The starting design is an antibody Fv whose heavy and light chain loops both rest against an HMA domain-containing protein.

Target: MKNIILILMVSFLGLSMNAQEVKKNKNAQYTIEVNGNCKQCQKRIQKAALSVSGVKQASWSIETHRLKFILNEEKNTVVNVEKAIAKVGHDTEAVKANINDYDNLHTCCKYER

Starting design: VH: QVQLQQSGPRLVRPSQTLSLTCAISGDSISKEYYFWSWIRQSPSRGLEWLGRTYVYYRVVNDYAVSVKSRITVNPDTSRNQFTLQLNSVTPEDTALYYCARTRGWGREGPGYFGYWGQGTLVTVSS VL: QSALTQPASVSGSPGQSITISCTGTSSDVGRFNYVSWYQQHPDKAPKVLLYEVSERASGVSSRFSGSKSGNTASLTISGLQAEDQADYHCSSKANVSRWVFGGGTKLTVL

Structures and outcomes alike are computed, not measured, and each effect on binding reflects how a prediction model scores the interface. Binder residues carry H: or L: and are numbered sequentially along each chain; unprefixed residues belong to the target.

At the start, H:Trp105 lies against target Thr31, Glu33 and Arg66, and H:Tyr57 covers Val79, Lys83 and Val95. The light chain gathers around Glu33, His65 and Arg66. Each trial edits the baseline, the best design so far.

## Trial 1

Q: What does H:Phe35→Trp do?

A: It is inferior by the score. The phenylalanine rests against target Glu93, and the variant has no reliable pose to explain the loss.

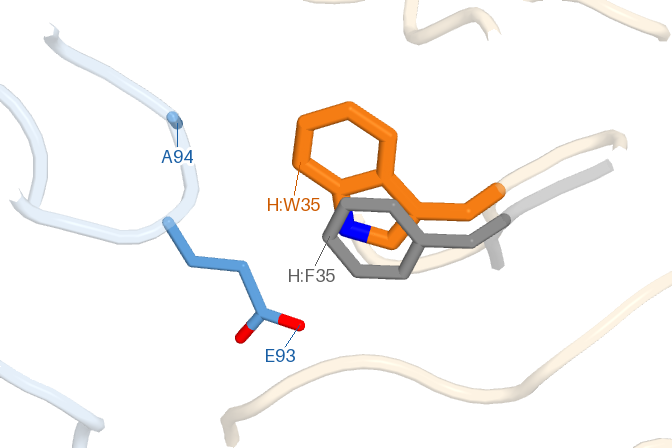
H:Phe35→Trp, with the old side chain gray, the new one orange, and target Glu93 and Ala94 blue. Throughout, dashed lines are the polar contacts of just the one model drawn; some don't hold up in repeat predictions, and the text doesn't count them.

## Trial 2

Q: How does H:Trp105→Arg fare?

A: By the score, it is inferior. Tryptophan covers target Thr31, Glu33 and Arg66 and hydrogen-bonds to Glu33. The variant's placement is uncertain, but a flexible, charged side chain probably cannot replace that broad ring.

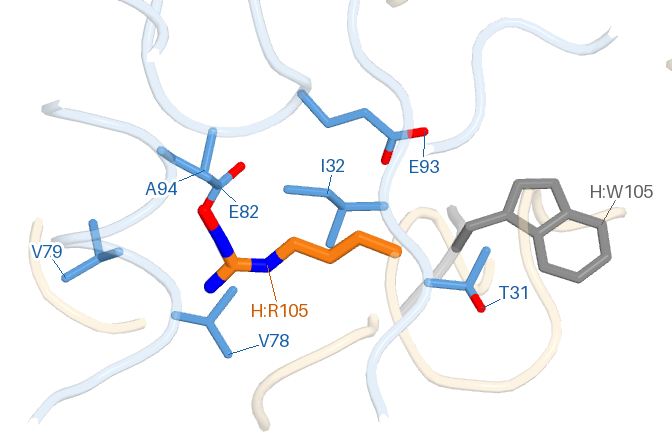
H:Trp105→Arg among target residues including Thr31, Val79 and Glu93.

## Trial 3

Q: What about H:Gly106→Phe?

A: This edit is inferior. The glycine hydrogen-bonds to target Thr31, backbone to backbone. A bulky ring may obstruct that close approach, though no dependable pose confirms it.

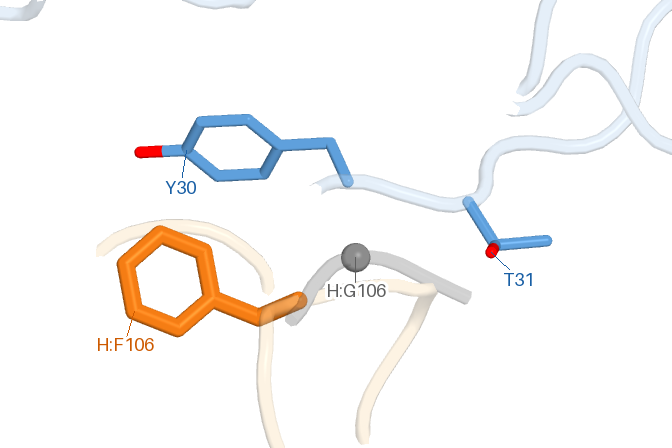
H:Gly106→Phe beside target Tyr30 and Thr31.

## Trial 4

Q: What follows from L:Tyr34→Asn?

A: It is far superior by the score and becomes the baseline. In CDR-L1, tyrosine presses against and hydrogen-bonds to target Glu33 and Arg66. Asparagine keeps only a bond to Glu33, while L:Arg31 gains one to Asn37. A smaller polar group may fit this charged patch with less crowding.

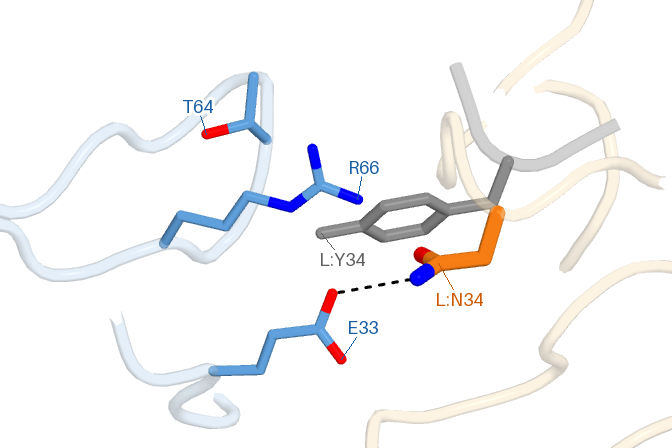
L:Tyr34→Asn with target Glu33, Thr64 and Arg66.

## Trial 5

Q: How does L:Glu52→Gln compare?

A: It is far inferior. Glutamate forms a salt bridge with target Arg66, which glutamine hardly reaches, and L:Arg31 loses hydrogen bonds to Gly36 and His65. The side chains are similar in size, so charge is the likely difference.

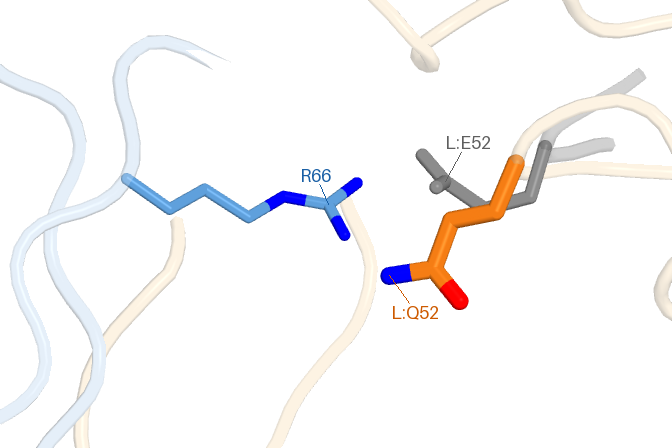
L:Glu52→Gln beside target Arg66.

## Trial 6

Q: What does H:Phe35→Trp do on this baseline?

A: It is about level by the score and is not kept. Either ring lies against target Glu93. New light chain contacts with His65 and Glu33 may offset heavy chain contacts lost at Glu82, Glu93 and Lys96.

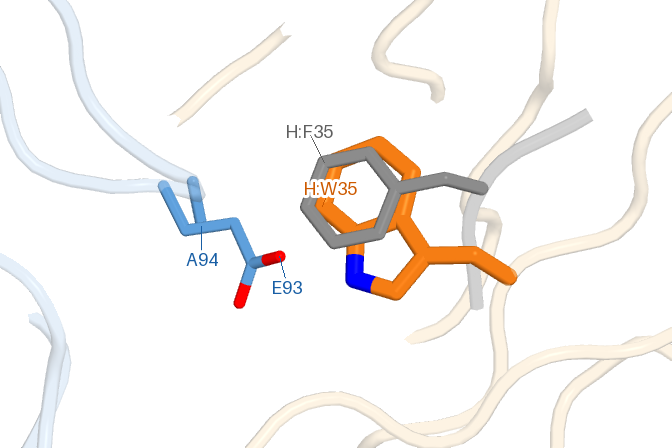
H:Phe35→Trp with target Glu93 and Ala94.

## Trial 7

Q: What happens with H:Tyr33→Asn?

A: The variant is superior and becomes the baseline. Tyrosine's hydrogen bond to target Glu82 goes, and asparagine finds no lasting partner. The pose shifts: H:Glu32 now hydrogen-bonds to the backbone of Val78 and Val79, while H:Trp105 leaves Thr31 and Glu33. The gain seems to come from this reseating.

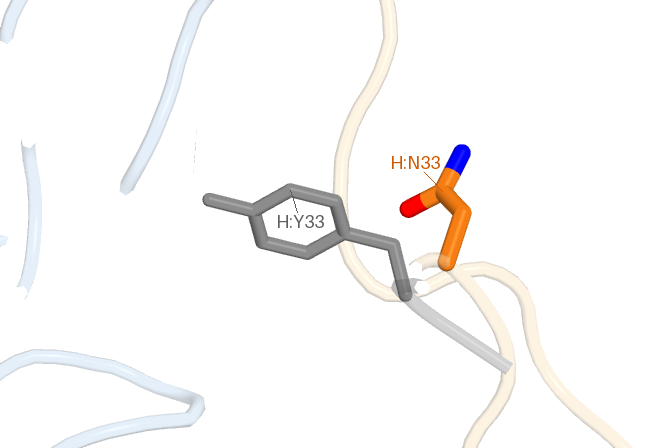
H:Tyr33→Asn, with the old binder laid onto the new pose.

## Trial 8

Q: And H:Arg52→Leu?

A: By the score, it is far inferior. Arginine makes a salt bridge with target Glu93, although it sits near the like charge of Lys96. The leucine variant cannot be placed reliably, suggesting that the bridge outweighs any repulsion.

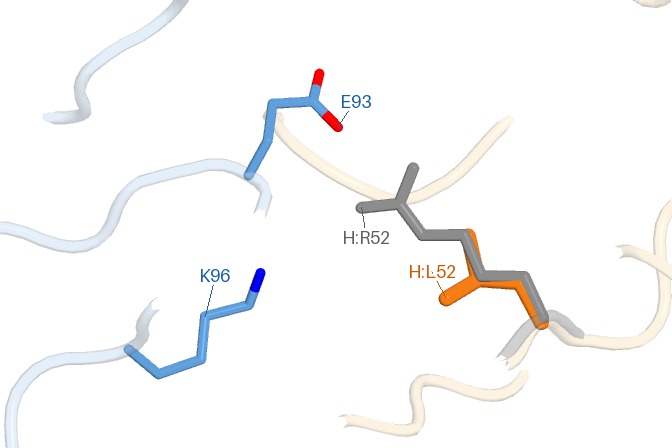
H:Arg52→Leu laid onto the earlier pose, with target Glu93 and Lys96.

## Trial 9

Q: How does H:Gly109→Asn fare?

A: It is far inferior. Glycine only grazes target Thr31, and asparagine holds no stable contact. Nearby, H:Arg107 loses its hold on Gln29 and Thr31, and H:Pro110 leaves Glu33, so the shape of CDR-H3 may depend on this glycine.

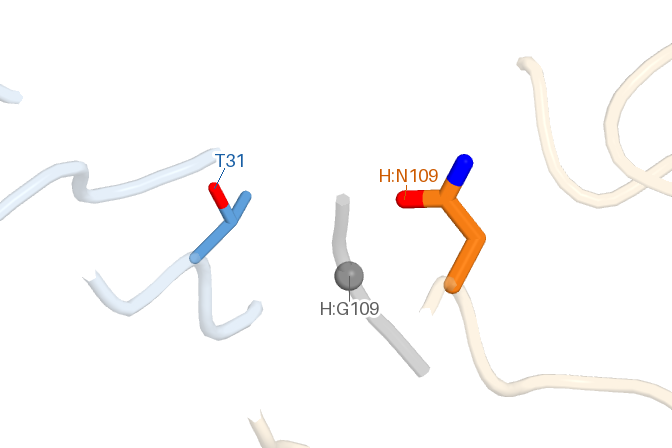
H:Gly109→Asn near target Thr31.

## Trial 10

Q: What does L:Asn34→Tyr do in the shifted pose?

A: Restoring tyrosine is far inferior by the score. Asparagine here hydrogen-bonds to target Arg66; tyrosine bonds to and lies against both Glu33 and Arg66. However, H:Glu32 loses Val78 and H:Arg107 loses Gln29. The ring's local contacts apparently come at the expense of the wider fit.

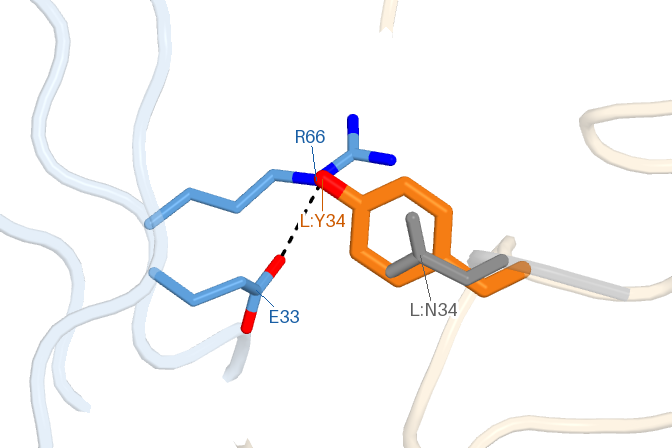
L:Asn34→Tyr with target Glu33 and Arg66.

## Trial 11

Q: How does H:Phe35→Trp compare now?

A: This time it is far inferior. Phenylalanine touches target Glu93 and Ala94, tryptophan only Glu93, and H:Glu32 releases Val78 and Val79. The shifted pose may leave less room for a larger ring.

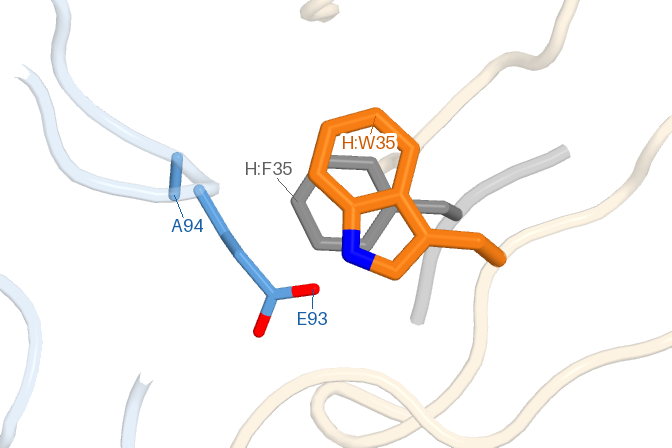
H:Phe35→Trp beside target Glu93 and Ala94.

## Trial 12

Q: What about H:Phe35→Leu?

A: Leucine is also far inferior. The ring that meets target Glu93 and Ala94 is gone, and no trustworthy pose emerges. Alongside the tryptophan results, this suggests that both size and flatness matter.

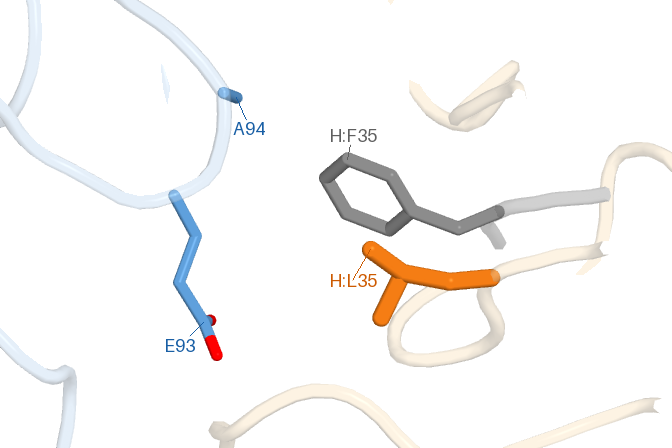
H:Phe35→Leu with target Glu93 and Ala94.

## Trial 13

Q: What follows from H:Gly104→Asn?

A: The result is far inferior by the score. Both residues merely brush target Glu93, but H:Glu32 loses its bonds to the Val78 and Val79 backbone, and H:Trp105 leaves Val79. Adding a side chain probably disturbs the loop.

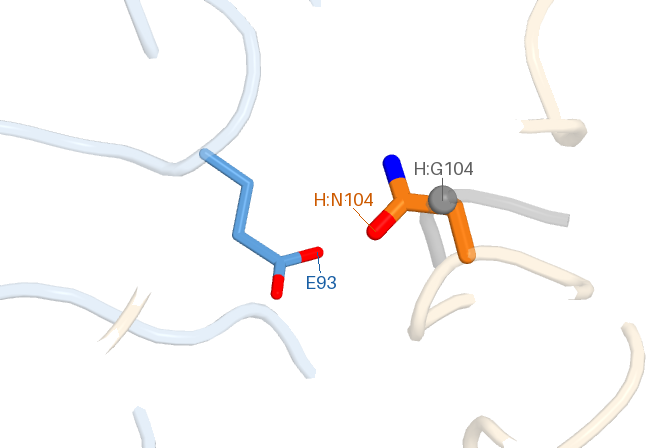
H:Gly104→Asn near target Glu93.

## Trial 14

Q: And H:Gly104→Glu?

A: It too is far inferior, and its pose is unresolved. Repulsion from target Glu93 could contribute, but neutral asparagine also loses, pointing to a need for glycine's smallness or flexibility.

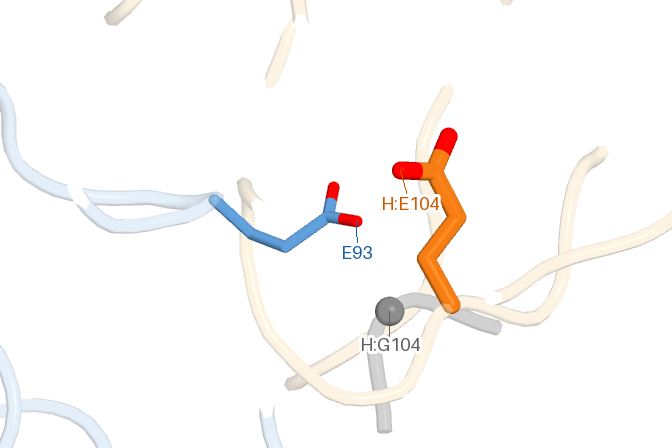
H:Gly104→Glu laid onto the earlier pose, with target Glu93.

## Trial 15

Q: What happens with H:Trp105→Glu?

A: By the score, the variant is far inferior. Tryptophan now nestles among target Tyr30, Ile32, Val78, Val79, Glu82 and Ala94. Glutamate yields no reliable pose, plausibly because a negative charge suits neither this largely hydrophobic patch nor Glu82.

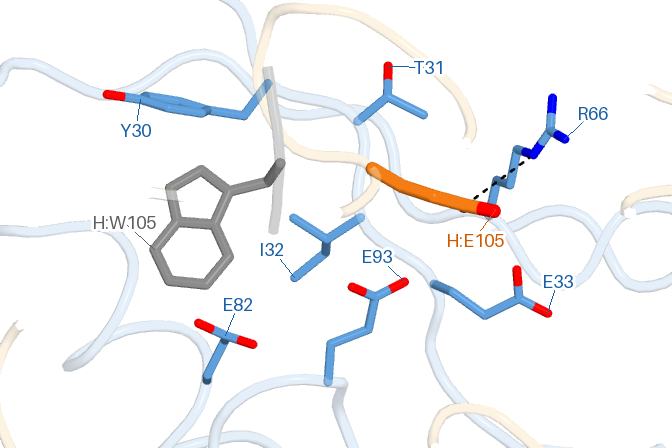
H:Trp105→Glu among target residues including Tyr30, Ile32 and Glu82.

## Trial 16

Q: How does L:Asn33→Arg fare?

A: It is inferior. Either residue scarcely meets target Arg66. Salt bridges form elsewhere with Glu73 and Glu33, while H:Glu32 loses Val78 and H:Arg107 loses Gln29. These mixed changes do not clearly explain the result.

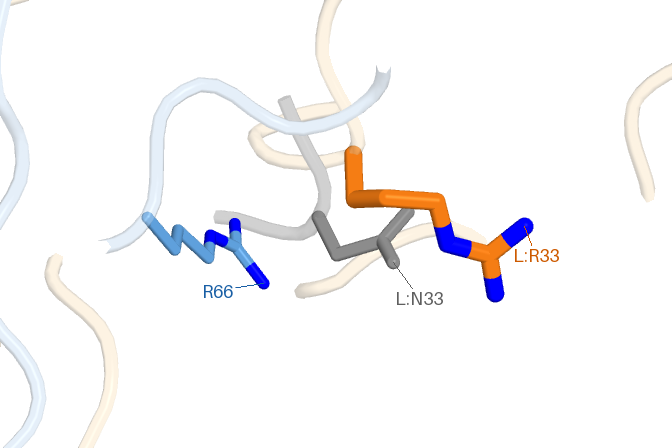
L:Asn33→Arg near target Arg66.

## Trial 17

Q: What does L:Phe32→Gly do?

A: It is superior by the score and becomes the baseline. Phenylalanine rests on target Glu33, whereas glycine only skims Thr64. Neighbouring L:Arg31 gains a salt bridge to Glu33 and settles against Thr64, bonding to its backbone, though H:Arg107 loses a hydrogen bond to Gln29. Removing the ring may give L:Arg31 access.

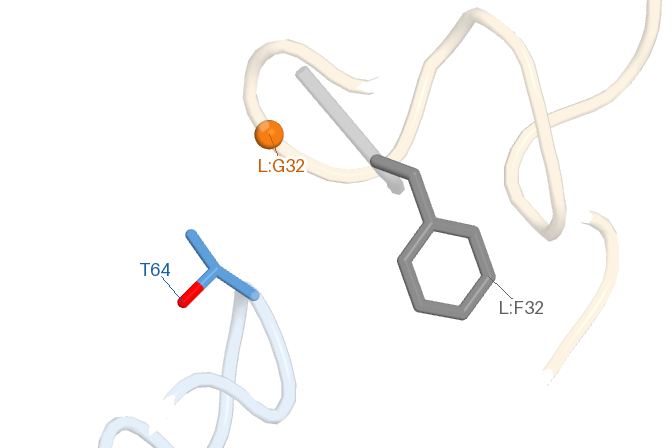
L:Phe32→Gly near target Thr64, with the old binder laid onto the new pose.

## What the target wants

The best design carries H:Tyr33→Asn/L:Phe32→Gly/L:Tyr34→Asn. It is far superior to the start by the score, and its interface is predicted with confidence.

Final design: VH: QVQLQQSGPRLVRPSQTLSLTCAISGDSISKENYFWSWIRQSPSRGLEWLGRTYVYYRVVNDYAVSVKSRITVNPDTSRNQFTLQLNSVTPEDTALYYCARTRGWGREGPGYFGYWGQGTLVTVSS VL: QSALTQPASVSGSPGQSITISCTGTSSDVGRGNNVSWYQQHPDKAPKVLLYEVSERASGVSSRFSGSKSGNTASLTISGLQAEDQADYHCSSKANVSRWVFGGGTKLTVL

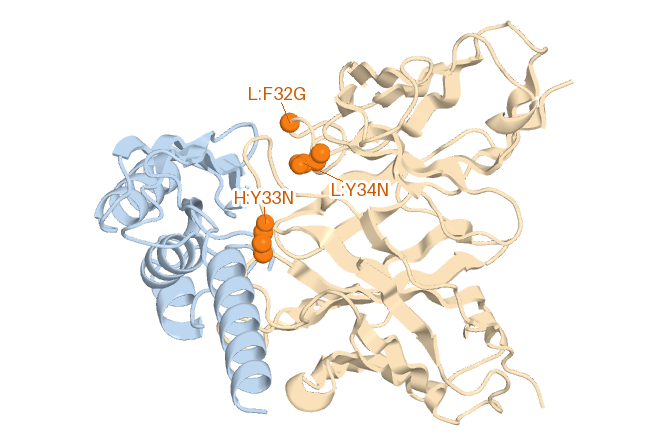
The final complex, with the target pale blue, the binder pale orange and side chains that differ from the start as orange spheres.

The predictions favor aromatic rings on the target's hydrophobic surface: H:Trp105 in the patch around Ile32, Val78 and Val79, and H:Phe35 against Glu93 and Ala94. They also favor opposite charges, with H:Arg52 facing Glu93 and L:Glu52 facing Arg66. H:Glu32 near Val79 and L:Arg31 at Glu33 add modelled contacts, although neither is tested by an edit.

Around these anchors, the predictions prefer small residues: glycine at H:104, H:106, H:109 and L:32, and asparagine at H:33 and L:34. They disfavor enlarging those CDR-H3 glycines, putting a charge at H:105, resizing H:Phe35, neutralizing H:Arg52 or L:Glu52, and placing arginine at L:33. Richer contacts at one position need not improve predicted binding, since a smaller residue may let its neighbours sit better.